# Reworking a nanobody against a luciferase-like domain

The target is a luciferase-like domain-containing protein from Nonomuraea, and the binder is a nanobody, a single antibody domain that makes contact mainly through three loops, CDR1, CDR2 and CDR3. Structures and outcomes here are all computed: each result is a predicted shift in binding, and nothing has been measured.

Target sequence: MLQLAAERACGAHPLGMPVKHTHRARSLLGPQALLAVTQLVVLDSSRARAAELARAYAAAALPNRLALLRDLGFDDATSLSDRPVDALVATGGPEDIARRVELHLDAGADHVSLHVLTATPDEPPLRQWHELAAQLL

Starting nanobody: EVQLVESGGGLVQAGESLRLSCAASGSSSFYFGMGWYRQPPGKQREGVAAIIYGGPPIYAESVKGRFAISKANAKNTVYLQMNSLRPEDTAVYYCKVLRGSVYYWGQGTQVTVSS

Residues are numbered sequentially along each chain, not by an antibody scheme.

The site poses a mixed chemical problem. Much of it is greasy: target residues I97, A98 and V101 on one helix, L114 on a strand, and W129, L132, A133 and L136 on another helix. Acidic E95 and E102 sit among them, and the strand offers backbone hydrogen bonds near V112. A binder has to bury nonpolar surface without leaving the polar groups unanswered.

In the starting model, CDR1 residues F30 and F32 cover the greasy helix and strand. CDR2 residues A50, I52, Y53, P56 and I58 lie along the W129 to L137 stretch and the strand. In CDR3, L98 touches P94, E95 and A98, the backbone of G100 hydrogen-bonds to E102, and Y103 hydrogen-bonds to E95. Framework residue Y37 bonds to the backbone of L136.

## Y to F at position 59

Binder residue Y59, at the end of CDR2, only grazes target L137. The mutation removes its hydroxyl and keeps the ring.

The candidate ranks level with the starting design, which stays as the running best. The model does not place F59 reliably, so its contacts are unknown. A likely reason for the flat result is that the lost hydroxyl had no modelled partner on the target.

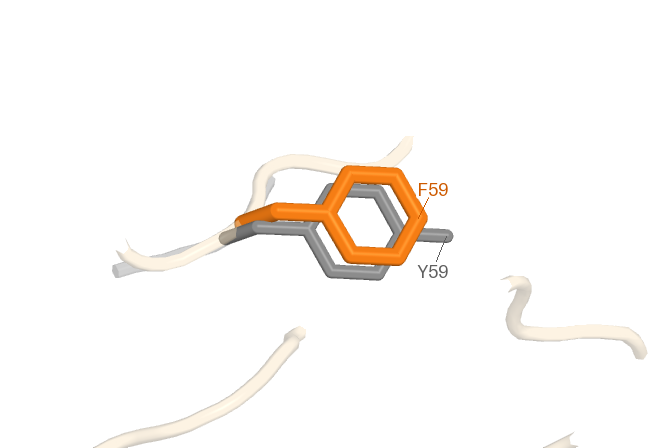
Close-up of Y to F at position 59, old side chain gray and new one orange; target residues would be blue, but none is close enough to be drawn. These views use one predicted model apiece and draw its polar contacts as dashes; the text follows the consensus of the predictions, so the two can differ.

## G to D at position 33 with Y to F at position 103

G33, in CDR1, lies lightly against target L136. Y103, in CDR3, hydrogen-bonds to target E95 and also rests on E95 and L136. One mutation adds a negative charge, and the other removes a hydroxyl.

This candidate ranks worse, and the starting design is kept. Neither new residue has a trustworthy modelled position. Phenylalanine cannot replace the tyrosine's hydrogen bond to E95, and a charged aspartate is a poor match for leucine, so either change could plausibly contribute. The pair cannot be split.

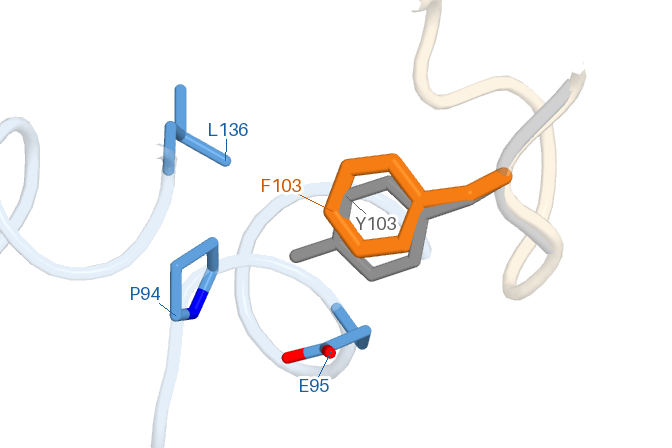
Close-up of Y to F at position 103, the variant laid onto the earlier design's pose, with target residues P94, E95 and L136.

## I to V at position 58

I58, in CDR2, sits against target A133, A134 and L137. Valine is also nonpolar but one carbon smaller.

The candidate is predicted to bind much more tightly and becomes the running best. V58 keeps all three contacts and adds target H130, while F30 loses E102 and Y53 loses its packing against V112. The smaller side chain may suit a surface lined with alanines, though the contacts alone do not account for so large a gain.

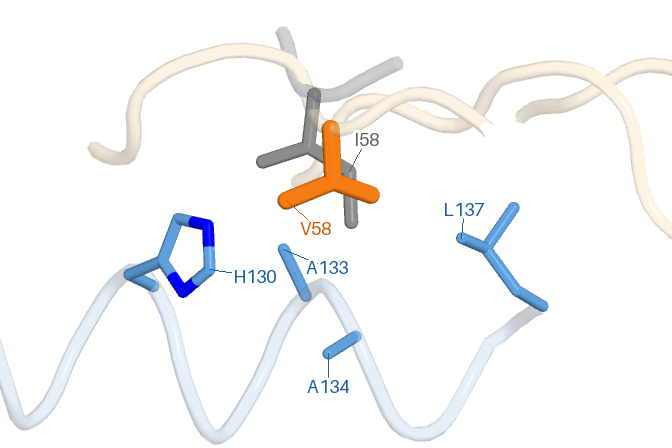
Close-up of I to V at position 58, with target residues H130, A133, A134 and L137.

## G to Q at position 54 with G to M at position 55

These neighboring CDR2 glycines each lightly touch target W129. The double mutation places a polar side chain beside a long nonpolar one.

It underperforms the running best in silico, so the V58 design stays. The new contacts look attractive: Q54 hydrogen-bonds to the backbone of target V112 and L114, and M55 reaches W129. Elsewhere, A50 loses L136 and L137, and V58 loses A134. Those losses may outweigh the gains, but the model cannot say which mutation is responsible.

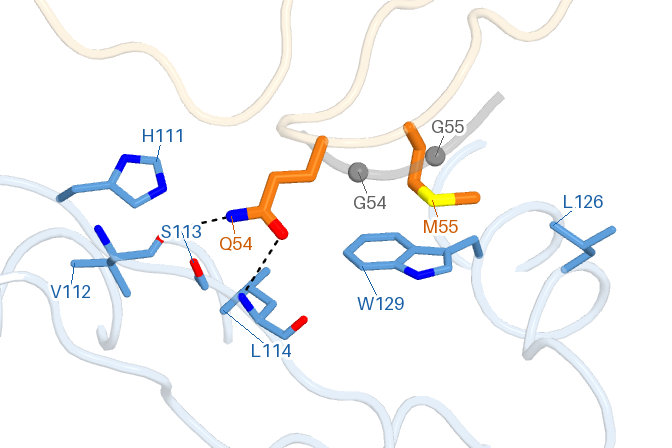
Close-up of G to Q at position 54 and G to M at position 55, with target residues H111, V112, S113, L114, L126 and W129.

## G to F at position 54

Here G54 changes alone, from a glycine lightly touching W129 to a large aromatic residue.

The predicted ranking is essentially unchanged, and the running best stays in place. F54 finds no lasting contact with the target, and A50 loses L137. A bulky ring that settles on nothing probably has little to contribute.

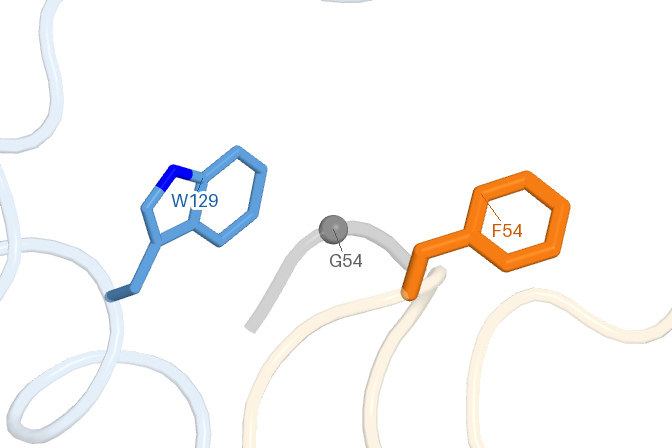
Close-up of G to F at position 54, with target residue W129.

## G to Q at position 54 with S to G at position 101

Glutamine returns at position 54, this time with G55 left alone. It is paired with a change in CDR3, where S101 makes only slight contact with target E95 and R99; glycine removes that side chain.

This candidate outperforms the running best in silico and replaces it. Q54 hydrogen-bonds to the backbone of target L114 and rests on L114 and W129. G101 still makes only light contact, and A50 loses L137. A polar side chain that can answer exposed strand backbone is a plausible source of the gain, but the glycine at 101 may share in it.

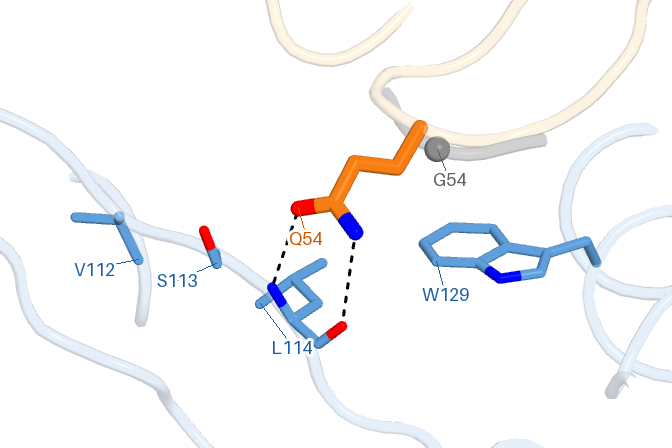
Close-up of G to Q at position 54, with target residues V112, S113, L114 and W129.

## F to Y at position 30 with G to M at position 100

F30, in CDR1, covers target V101 and L105. G100, in CDR3, lightly touches A98, R99 and E102. The first mutation adds a hydroxyl, the second a long nonpolar side chain.

The pair is predicted to bind more weakly, and the running best is retained. Y30 keeps both of its contacts and M100 leans on E102, so the contacts do not explain the drop. Nor can it be assigned to either position.

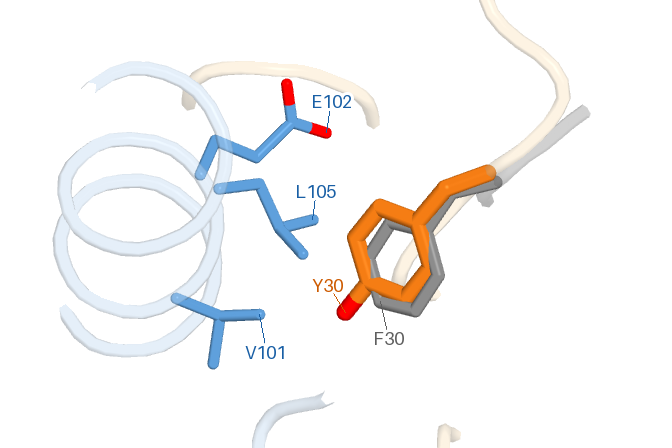
Close-up of F to Y at position 30, with target residues V101, E102 and L105.

## I to V at position 52 with G to A at position 100

I52, in CDR2, is buried against target W129, L132, A133 and L136. It is trimmed to valine while G100 gains a single methyl group.

The candidate comes out about even, so nothing is carried forward. V52 holds all four contacts and A100 touches E102. The likely reading is that valine is still nonpolar and large enough to cover the same patch.

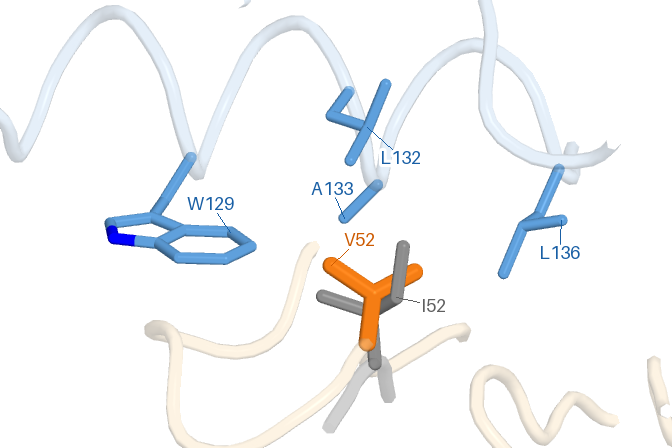
Close-up of I to V at position 52, with target residues W129, L132, A133 and L136.

## G to P at position 55 with Y to T at position 103

G55 lightly touches W129, and Y103 holds its hydrogen bond to E95 along with contacts to E95 and L136. Proline stiffens the first position; threonine shrinks the second.

This candidate ranks far worse, and the running best is unchanged. P55 makes no steady contact, while T103 keeps only a faint touch on E95. A50 regains L137. Losing the tyrosine's ring and hydrogen bond probably hurts, though proline could also be to blame.

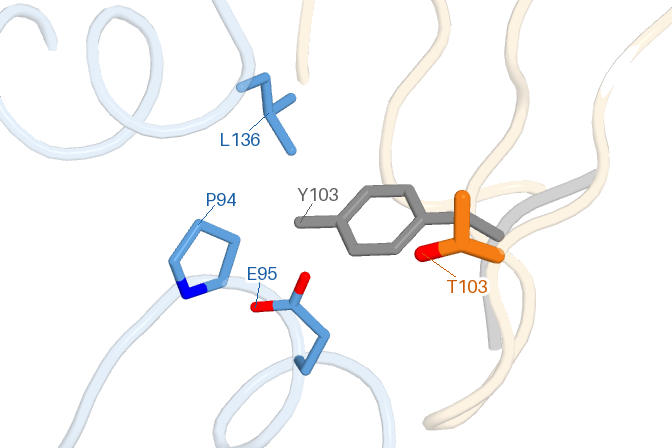
Close-up of Y to T at position 103, with target residues P94, E95 and L136.

## G to L at position 55

G55 changes alone, from a light touch on W129 to a branched nonpolar side chain.

The candidate is predicted to bind much more weakly and is set aside. Yet L55 does reach W129, and F30, Y53 and the backbone of G100 all gain contacts. On the other side, A50 loses L136, I52 loses W129 and V58 loses H130. This mixed picture does not clearly explain so large a drop.

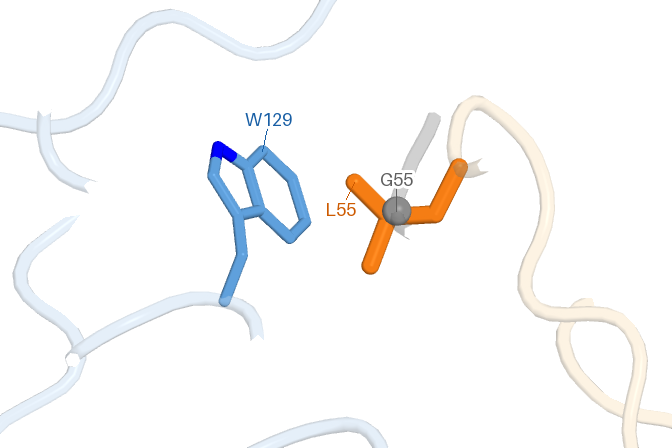
Close-up of G to L at position 55, with target residue W129.

## G to M at position 33 with G to L at position 55

The same leucine is tried again, now with methionine replacing G33, the CDR1 glycine that lies lightly against L136.

Together they rank far better than the running best and take its place. M33 settles on L136 and L55 again meets W129. R99 gains a salt bridge with target D106, and F32 reaches L136. A50 and I52 still lose contacts. Since leucine alone did badly on this same background, methionine makes the difference in its presence, perhaps by adding nonpolar cover at L136. Methionine without leucine is untested.

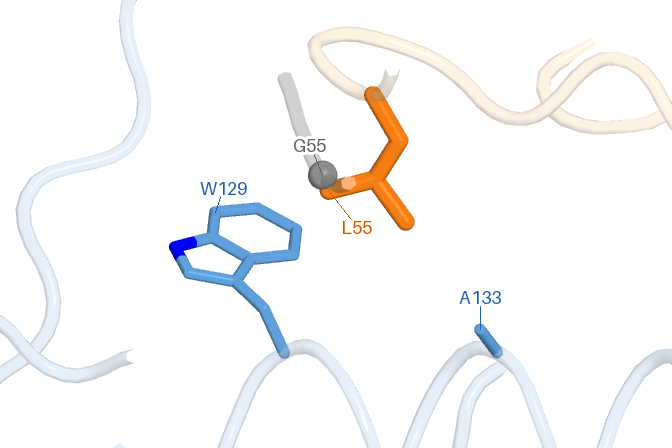
Close-up of G to L at position 55, with target residues W129 and A133.

## Y to V at position 53 with R to H at position 99

Y53, in CDR2, hydrogen-bonds to the backbone of V112 and rests on V112 and L114. R99, in CDR3, lies against E102 and forms the salt bridge with D106.

The double mutation is predicted to bind worse, and the M33 and L55 design stays. V53 only grazes L114 and W129, and H99 only grazes E102. Valine has no side-chain group to form the hydrogen bond, and the salt bridge is gone too. Either loss fits the result.

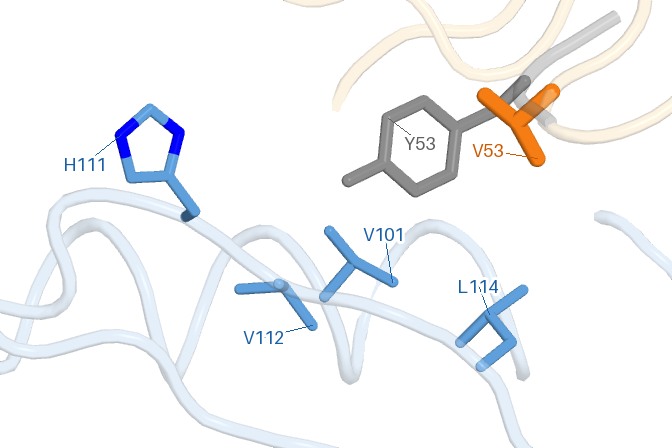
Close-up of Y to V at position 53, with target residues V101, H111, V112 and L114.

## F to L at position 32

F32, in CDR1, touches six target residues: I97, A98, V101, L114, L132 and L136. Leucine stays greasy but gives up the aromatic ring.

This single change ranks far worse, and the running best holds. L32 keeps I97 and A98 and adds P94, but loses the other four. The smaller side chain probably cannot span the pocket that the ring fills.

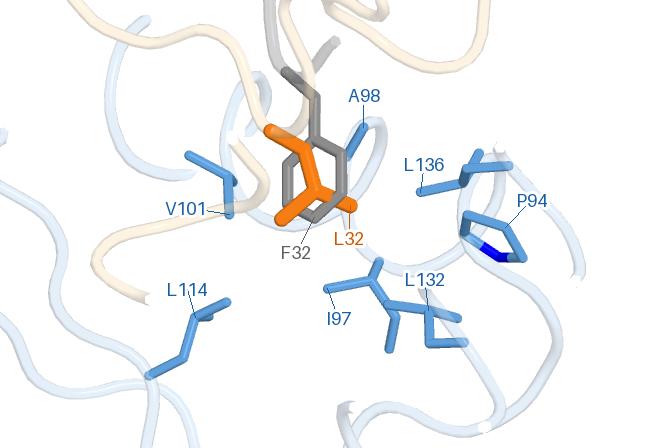
Close-up of F to L at position 32, with target residues P94, I97, A98, V101, L114, L132 and L136.

## L to Y at position 55 with R to Y at position 99

L55 rests on W129, while R99 pairs with D106 and lies against E102. Both become tyrosine.

The candidate falls far behind in the predicted ranking and is not kept. Y55 actually touches more, reaching W129, H130 and A133, and Y99 hydrogen-bonds to E102. The D106 salt bridge disappears, as it must with a neutral side chain, and that may be the costlier change. The two mutations remain unseparated.

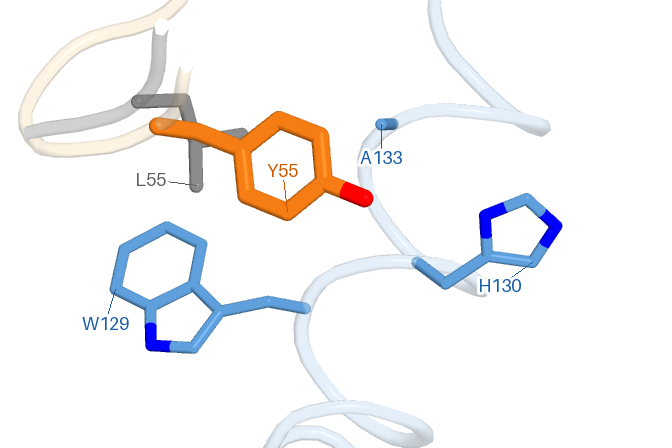
Close-up of L to Y at position 55, with target residues W129, H130 and A133.

## G to N at position 101

G101, in CDR3, lightly touches E95 and E102. Asparagine gives it a polar side chain.

It is predicted to bind far more weakly, so the running best stands. N101 rests on E95, but R99 shifts its salt bridge from D106 to E102, and F32 loses V101. The added bulk may disturb its neighbors more than the new contact repays.

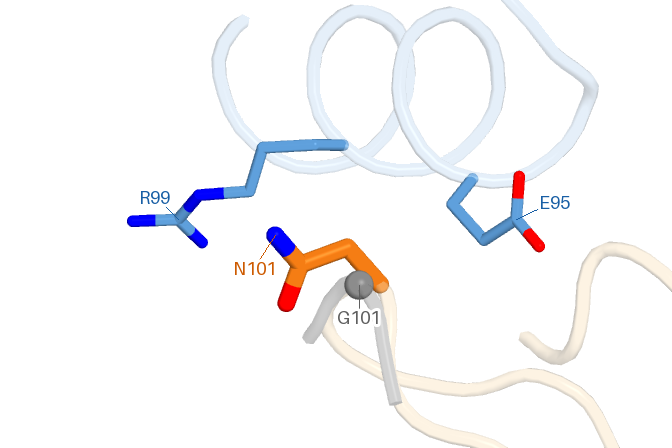
Close-up of G to N at position 101, with target residues E95 and R99.

## The overall best

The best design is the one carrying M33, Q54, L55, V58 and G101. It ranks far better than the starting nanobody, with a confidently modelled interface.

Final nanobody: EVQLVESGGGLVQAGESLRLSCAASGSSSFYFMMGWYRQPPGKQREGVAAIIYQLPPVYAESVKGRFAISKANAKNTVYLQMNSLRPEDTAVYYCKVLRGGVYYWGQGTQVTVSS

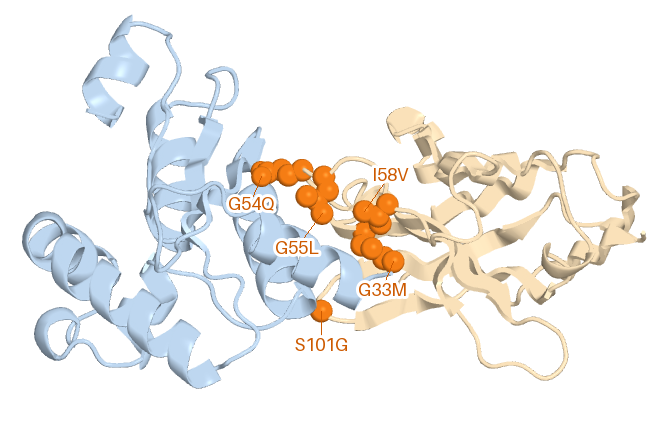
The whole final complex, target pale blue and binder pale orange, with side chains that differ from the start as orange spheres.

## What this target wants from a binder

The predictions favor a nonpolar core with a few well-placed polar contacts. At position 32, they favor phenylalanine over leucine against the target's greasy helices and strand. Position 58 favors valine over isoleucine, while position 52 appears to tolerate either, judging from a paired test. Methionine at 33 and leucine at 55 are best treated as a unit: leucine alone does poorly, even though it reaches W129.

Around that core, polar groups need partners. Tyrosine at 103 answers E95, and both candidates that replace it rank worse, each with a second mutation present. Tyrosine at 53 and glutamine at 54 can bond to the strand backbone, and arginine at 99 can pair with acidic D106; the evidence for all three also comes from paired changes. Position 101 favors glycine over asparagine, while glycine against the original serine remains unresolved.

What to avoid is bulk without a settled place, as with phenylalanine at 54, and the assumption that more contacts mean better predicted binding. Several candidates here gain contacts and still rank worse.